# A nanobody against molybdopterin-binding protein

The target, molybdopterin-binding protein: MKVSARNKLAGTVKEVRLGAVMAIVKVQVGDNIVEAAITKDSAEDLGLKAGDQVTAMIKSTSVMIMK

The starting nanobody (VHH): EVQLVESGGGLVQPGGSLRLSCAASGRTISFFWMAWYRQAPGKGRELVAGIFPDGDADYADSVKGRFTISRDNAKNTLYLQMNSLRPEDTAVYYCVAARAAGNSDFYIFVKSLEYWGQGTLVTVSS

In silico complex, binder last:
């Protein structure tokens, strides 16, 4: 079974917080913030910084729904 | 810097098959989100299929079951196998690469790090 990555969210990087081995990236998508943890090396390799125009993609199986 | 060159387009009858190739140079594509977009005459570009660095693929509903995206990292090449072609599949097909950061569930792509090929024409007509 293939996993679909249909959740494509265009936004602007609001914050990049670098830790020792990980980075927390907050992406402003409309009125919402999408927060992602990625490796520090990945964030630095891409040169991620506040103001960058980005697309966040989330696999459908990684989305939770609450009523 | 990544350069992308598409090939494999042509004229084919409805119900036929084509395999598109996209040769990448400049950098290895193993850490890129790769995709095929198409643009029919008088219409905007639309995503056809995408493939993530971990190999997971995603398809537009209109091509699901008929098209298969794949990559060969050793040859630095992206493919689109197109079966059961229909006249509405007529378009210029573009190869796209976007540098990604993330993990197996989540990816971030920076818009200024997208690379596009020049396109290959596919015409489906009897």

The site on the target included a helical patch (Ser42, Asp45, Leu46), strands spanning Ala36 to Ile38 and Asp52 to Ile58, and the basic residues Lys2, Arg6, Lys8 and Lys59. Numbering is sequential along each chain and follows no antibody scheme.

Nothing was measured, and all structures and effects on binding are a model's predictions. Each variant was made from, and compared with, the best design so far, called the working design. The starting nanobody could not be placed reliably on the target.

## The CDR3 loop

The first variant combined D105T and F106W, and predicted affinity stayed about level. The binder's position remained uncertain, leaving no contacts to interpret, and neither mutation was kept.

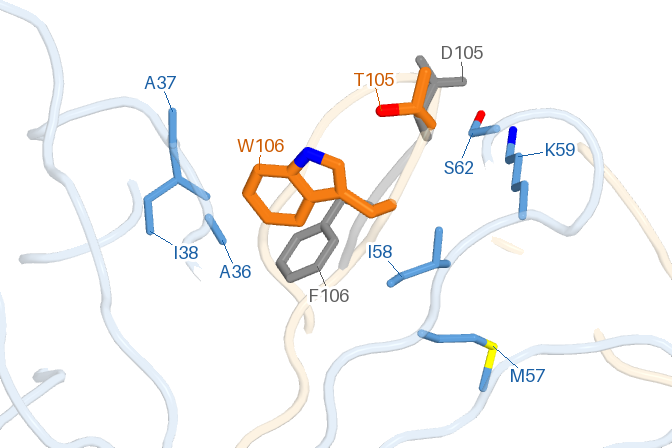
D105T and F106W are shown with target Ile38, Ile58 and Ser62, with old side chains gray, new ones orange and target residues blue. Each close-up shows one of several predicted models, with close polar atoms joined by dashes; the text goes by what most predictions agree on, which may be fewer bonds.

D105W alone was likewise neutral in the prediction and was set aside. A large aromatic side chain here also left the binding mode unresolved.

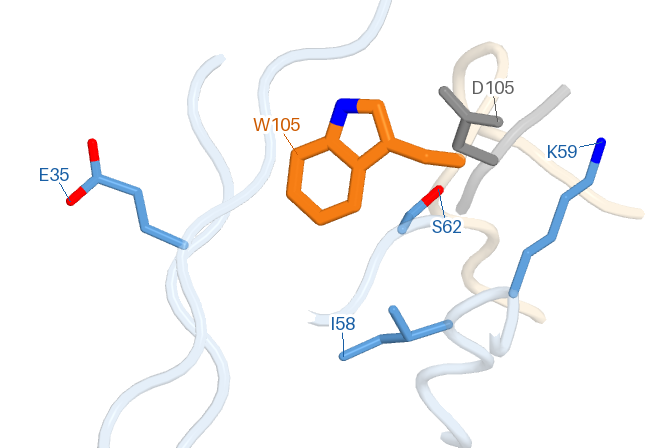
D105W is shown with target Glu35, Lys59 and Ser62.

With R99K and V110L, predicted affinity rose, and this became the working design. The binder now had a defined position. Its Lys99 formed a salt bridge with target Asp45, hydrogen-bonded to that residue's backbone and lay against target Leu46. Binder Leu110 nestled among target Leu46, Leu48 and Asp52. Charge pairing beside hydrophobic packing plausibly suited this patch, though neither mutation was tested alone.

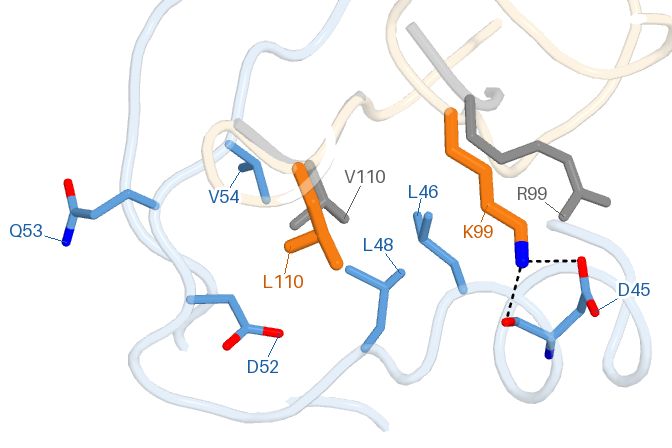
R99K and V110L are shown with target Asp45, Leu46, Leu48 and Asp52.

## CDR2 and CDR3 along the target's strands

A57T and D58E in CDR2 came with F106V and F109M in CDR3. The predicted effect was positive, and all four were carried forward. Binder Asp58 had only grazed the target, whereas Glu58, one methylene longer, made salt bridges with target Arg6 and Lys8. Binder Thr57 had no lasting contact.

In CDR3, Val106 kept only target Ala36 from the phenylalanine's broad hydrophobic footprint. Binder Met109 preserved the backbone hydrogen bond to target Thr55 and the packing against target Thr55 and Met57. The new salt bridges were an attractive explanation, but the gain belonged to the whole set.

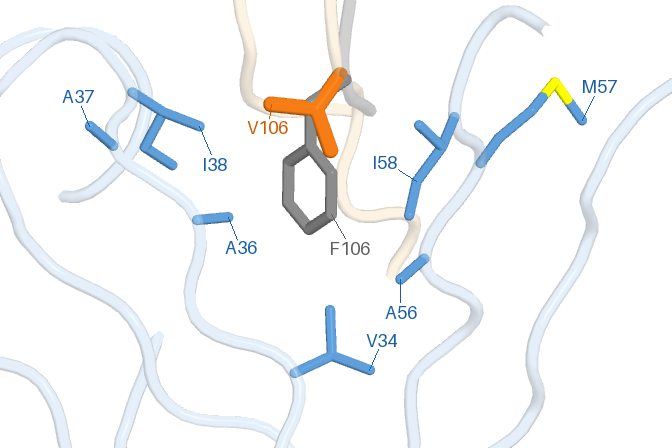
F106V is shown with target Val34, Ala36, Ile38, Ala56 and Ile58.

E58D with L110S was expected to hurt and was dropped. Shortening the binder's acid removed both salt bridges. Binder Ser110 still touched target Leu46 but lost target Asp52, and binder Val106 came away from target Ala36. Shorter reach, a smaller hydrophobic surface or both could have been responsible.

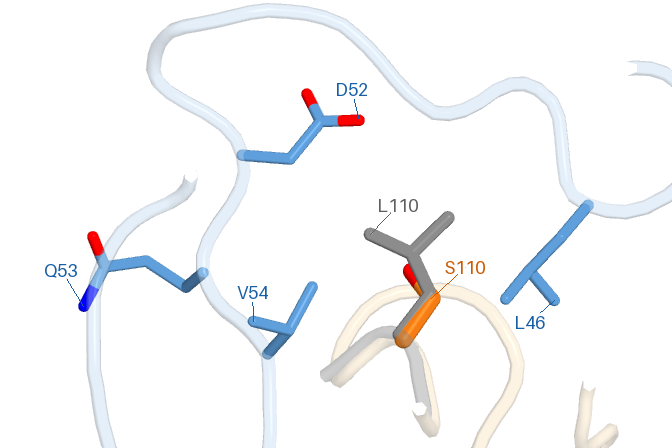
L110S is shown with target Leu46 and Asp52.

Predicted affinity also fell with E58N alone. The neutral, shorter asparagine made no persistent contact where glutamate had paired with target Arg6 and Lys8. Since aspartate had also missed those bridges, the position appeared to need both charge and length, and the binder kept Glu58.

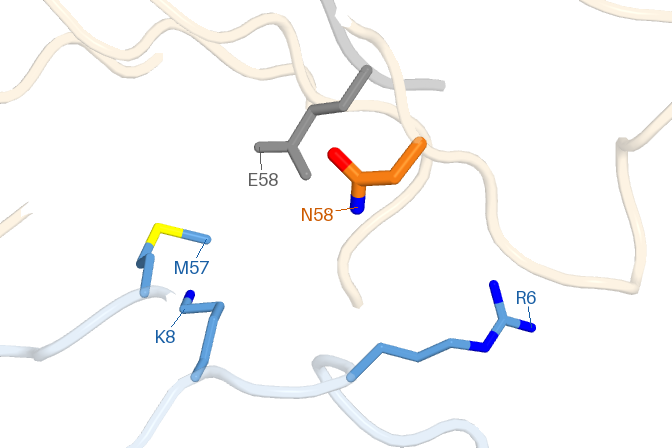
E58N is shown with target Arg6, Lys8 and Met57.

A101S and D105Y together had a negative predicted effect and were rejected. Binder Ser101 rested against target Ser42 and Leu46, as alanine had. Binder Tyr105 retained the backbone bond with target Lys59 but lost aspartate's hydrogen bond to target Ser62, a possible cause of the decline.

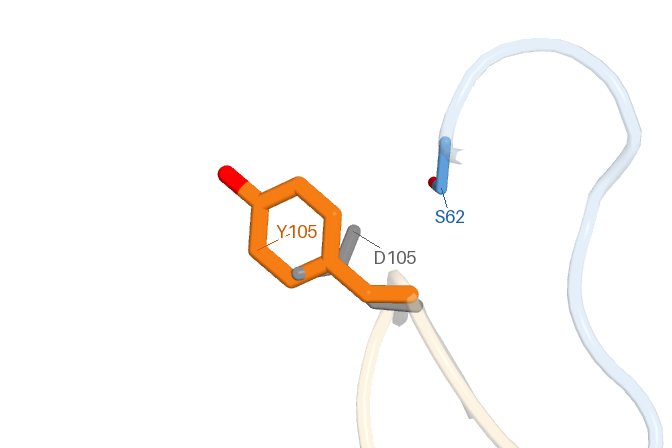
D105Y is shown with target Ser62.

## CDR1, CDR2 and the hydrophobic surface

The combination of F31M, F52L, D56G and I108T sent predicted affinity down sharply and was discarded. The binder could no longer be placed reliably. In the working design, Phe52 had covered target Met57, Asp56 had paired with target Lys59, and Ile108 had sat against target Leu48, Val54 and Ala56. A polar threonine would suit that hydrophobic surface poorly, but the loss could not be assigned to one mutation.

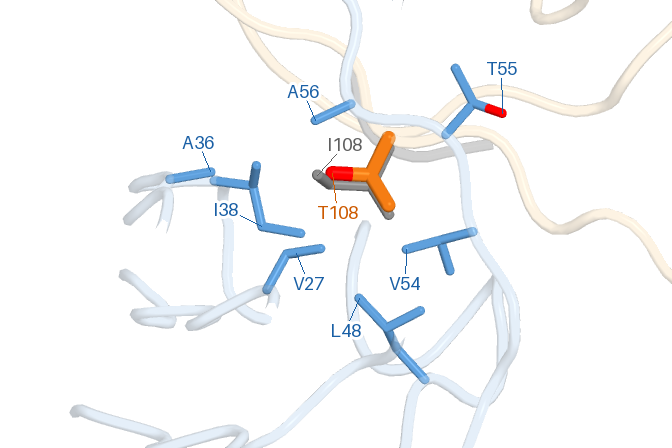
I108T is shown with target Leu48, Val54 and Ala56.

F31G left predicted affinity essentially unchanged and was not adopted. Neither residue at this CDR1 position engaged the target steadily, which probably explained why an entire ring was dispensable.

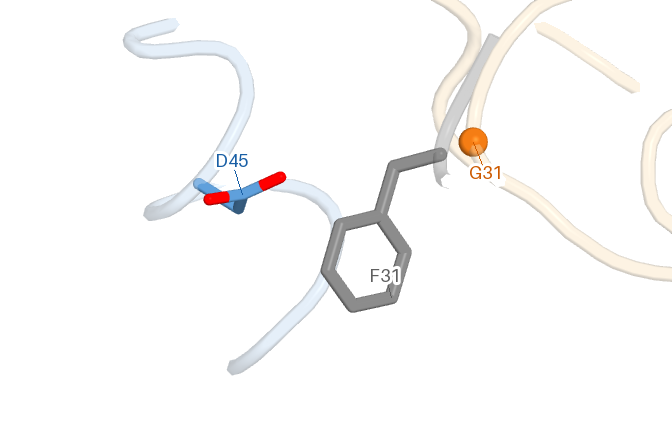
F31G is shown with target Asp45.

Pairing F52Y with D56L lowered predicted affinity, so the working design stood. Binder Tyr52 kept target Met57 and added packing against target Arg6 and a hydrogen bond to target Lys8. Binder Leu56 touched target Lys2 but gave up the salt bridge to target Lys59. The lost charge pair may have outweighed the added contacts.

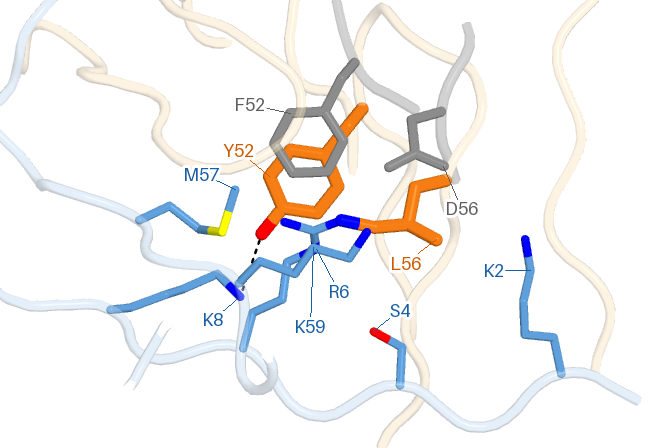
F52Y and D56L are shown with target Lys2, Arg6, Lys8, Met57 and Lys59.

## CDR3 beside the target's helix

A100V was expected to help and joined the working design. Valine, like alanine, only brushed target Leu46, so local contacts did not explain the gain. Farther away, binder Glu58 gained packing against target Ala5 and a hydrogen bond to the backbone of target Arg6, and framework Lys64 bonded to target Ser4. Binder Ser104 lost its backbone bond to target Lys59. The branched valine may have altered how the nanobody sat.

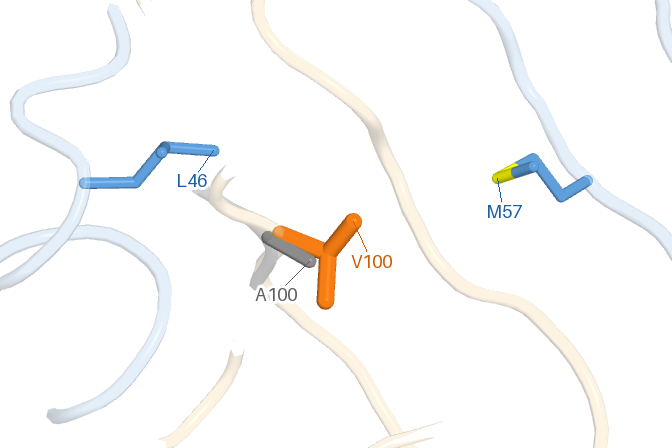
A100V is shown with target Leu46 and Met57.

A101N and K111H raised predicted affinity, and both were retained. Binder Asn101 kept alanine's packing and added hydrogen bonds to target Ser42 and Asp45. Binder His111 preserved the backbone pairing with target Gln53, while gaining contact with target Val54 and a hydrogen bond to target Thr55. Elsewhere, binder Ile108 reached target Leu46, and binder Gly102 lost a backbone bond to target Ser42. Both mutations added polar partners without sacrificing packing, so either could have contributed.

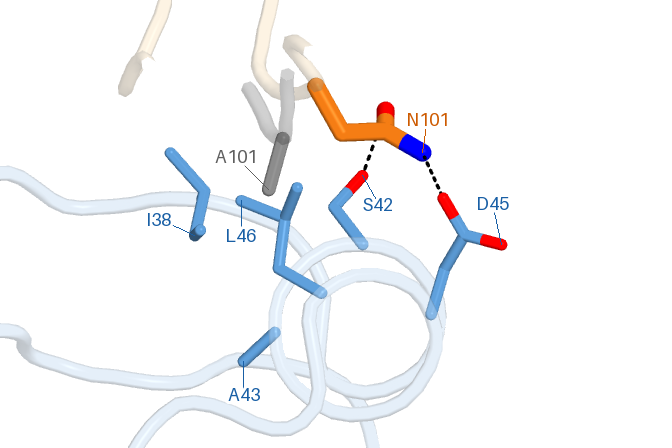
A101N is shown with target Ser42, Asp45 and Leu46.

## The binder's aromatic residues and the middle of CDR3

For W33Y with N103G, the predicted effect was strongly negative, and neither was kept. Binder Trp33 had spanned target Lys8 and Met57, while the smaller tyrosine merely skimmed that lysine. Glycine removed binder Asn103's hydrogen bond to the backbone of target Ala37. Binder Glu58 and Lys64 also lost contacts with target Ser4 to Arg6, suggesting a wider shift.

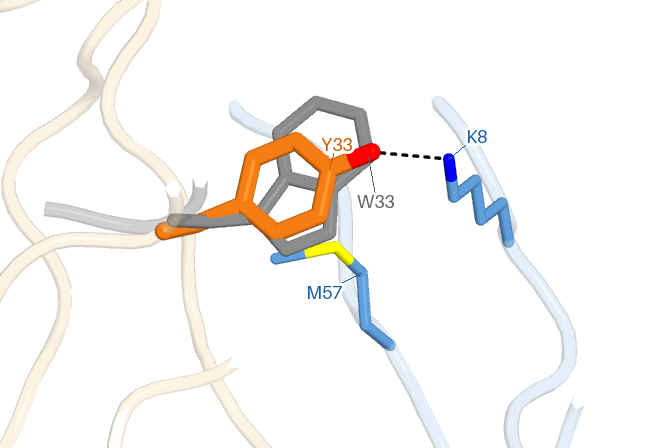
W33Y is shown with target Lys8 and Met57.

F32Y with N103G also produced a steep fall in predicted affinity and was dropped. Binder position 32 had no stable contact before or after. The bond to target Ala37 vanished again, as did binder Asn101's bond to target Ser42. This pointed toward N103G, perhaps through a lost anchor and a looser loop, although it was never tested alone.

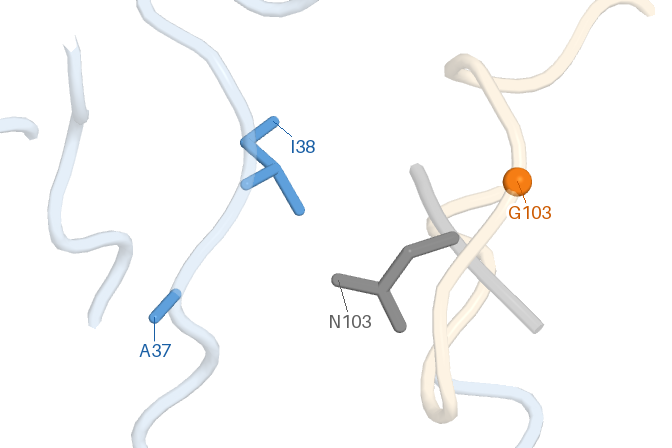
N103G is shown with target Ala37 and Ile38.

W33D, F52E, Y59W and I108L together were expected to hurt badly and were rejected. No dependable binding mode remained. The binder's Trp33 and Phe52 had both lain against target Met57, its Tyr59 against target Lys2, and its Ile108 against target Leu46, Leu48, Val54 and Ala56. Acids probably replaced aromatic packing poorly despite the basic neighbors, but the individual effects were inseparable.

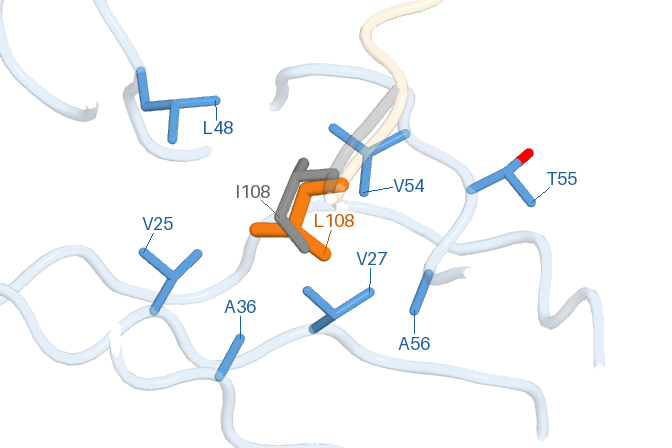
I108L is shown with target Leu48, Val54 and Ala56.

N101A with S104P made little predicted difference, leaving the working design in place. Binder Ala101 lost the hydrogen bonds to target Ser42 and Asp45, while binder Pro104 maintained the backbone bond to target Arg6. Some CDR3 packing disappeared too. New hydrogen bonds from binder Tyr59, Asp61 and Gly102 to target Ala5, Ser4 and Ser42, respectively, may have compensated.

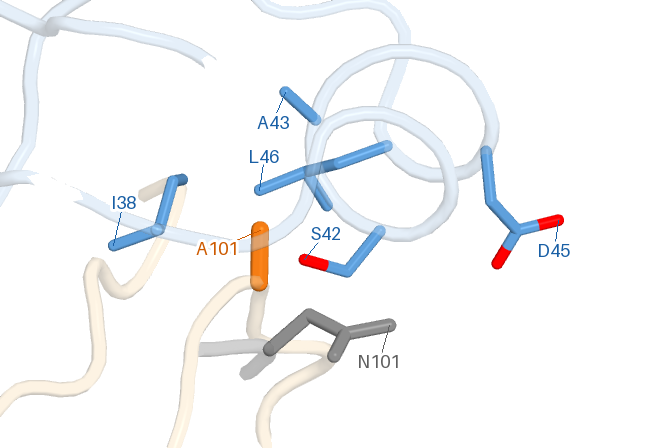
N101A is shown with target Ser42, Asp45 and Leu46.

When W33Y was combined with G102S, predicted affinity fell greatly, and the variant was discarded. Binder Tyr33 held target Met57 but lost target Lys8. Binder Ser102 hydrogen-bonded to target Ser42, which glycine had scarcely reached, while binder Glu58 and Lys64 lost hydrogen bonds to target Arg6 and Ser4.

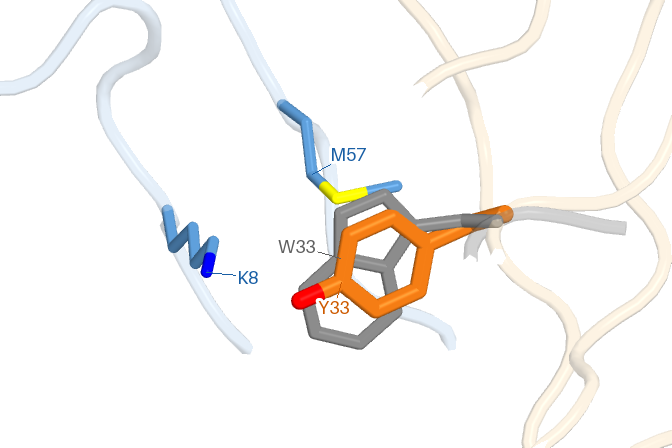
W33Y is shown with target Lys8 and Met57.

G102S alone had a large negative predicted effect and was not kept. Serine bonded to target Ser42 through both backbone and side chain, but binder Asn101 lost its hold on that residue, and binder Glu58 lost its bond to the backbone of target Arg6. Glycine may have allowed a loop shape or close approach that serine could not.

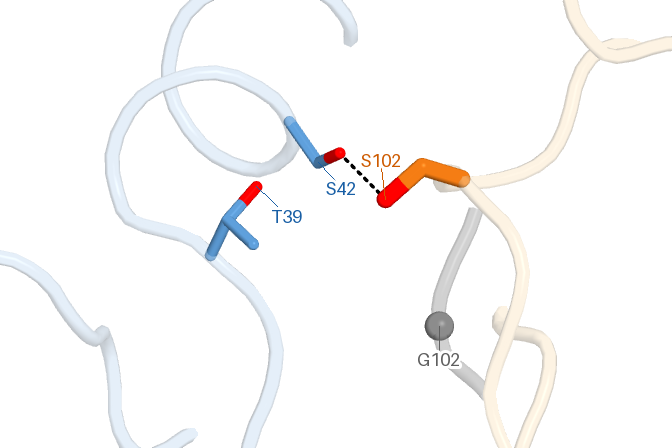
G102S is shown with target Thr39 and Ser42, with the old binder laid onto the new pose.

T28S with G102S was likewise expected to hurt severely and was rejected. Binder position 28 had no consistent contact with either side chain. Binder Ser102 again bonded to target Ser42, and binder Asp54 gained salt bridges to target Arg6 and Lys59. Yet binder Glu58 lost its bond to the target's backbone, as in every G102S variant, suggesting that the serine disturbed the broader fit.

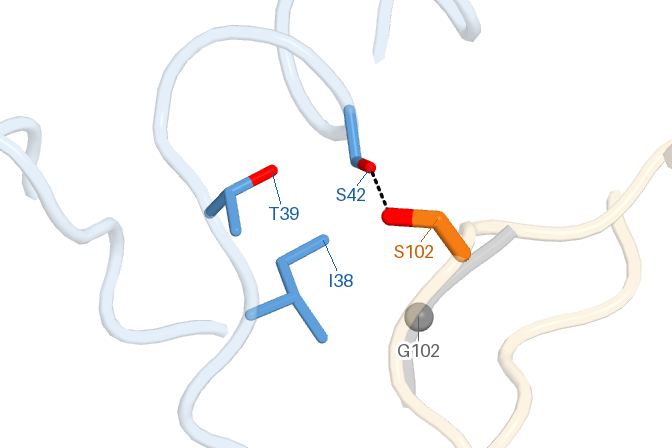
G102S is shown with target Ile38, Thr39 and Ser42.

## What the target wants from a binder

The best design carried A57T, D58E, R99K, A100V, A101N, F106V, F109M, V110L and K111H. Its predicted affinity was far above that of the start, and its interface was modelled with confidence.

Its sequence: EVQLVESGGGLVQPGGSLRLSCAASGRTISFFWMAWYRQAPGKGRELVAGIFPDGDTEYADSVKGRFTISRDNAKNTLYLQMNSLRPEDTAVYYCVAAKVNGNSDVYIMLHSLEYWGQGTLVTVSS

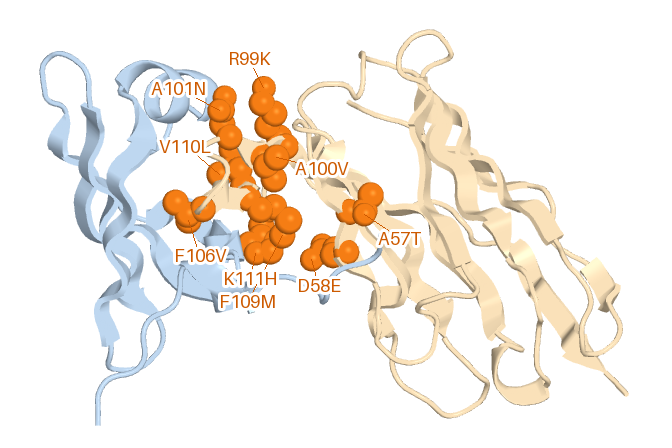
The final complex is shown with the target pale blue, the binder pale orange and side chains that differ from the start as orange spheres.

The predictions favored a CDR3 that paired its backbone with the target's, joining binder Asp105, Tyr107, Met109 and His111 to target Lys59, Met57, Thr55 and Gln53, respectively. Alongside, the binder's hydrophobic Ile108 and Leu110 covered the patch around target Leu46, its positive Lys99 met target Asp45, and its polar Asn103 bonded to target Ala37. Valine was preferred to alanine at binder position 100, despite minimal contact.

Toward the target's basic residues, the favored binder offered acids, Asp56 and the longer Glu58, with its aromatic Trp33 and Phe52 against target Met57. The predictions argued most directly against replacing binder Glu58 with a shorter, neutral residue, or Gly102 with serine. Combined mutations also cautioned against shrinking binder Trp33, removing the side chain of Asn103, or putting polar residues at binder positions 108 and 110. A new hydrogen bond was no guarantee of higher predicted affinity when contacts elsewhere gave way.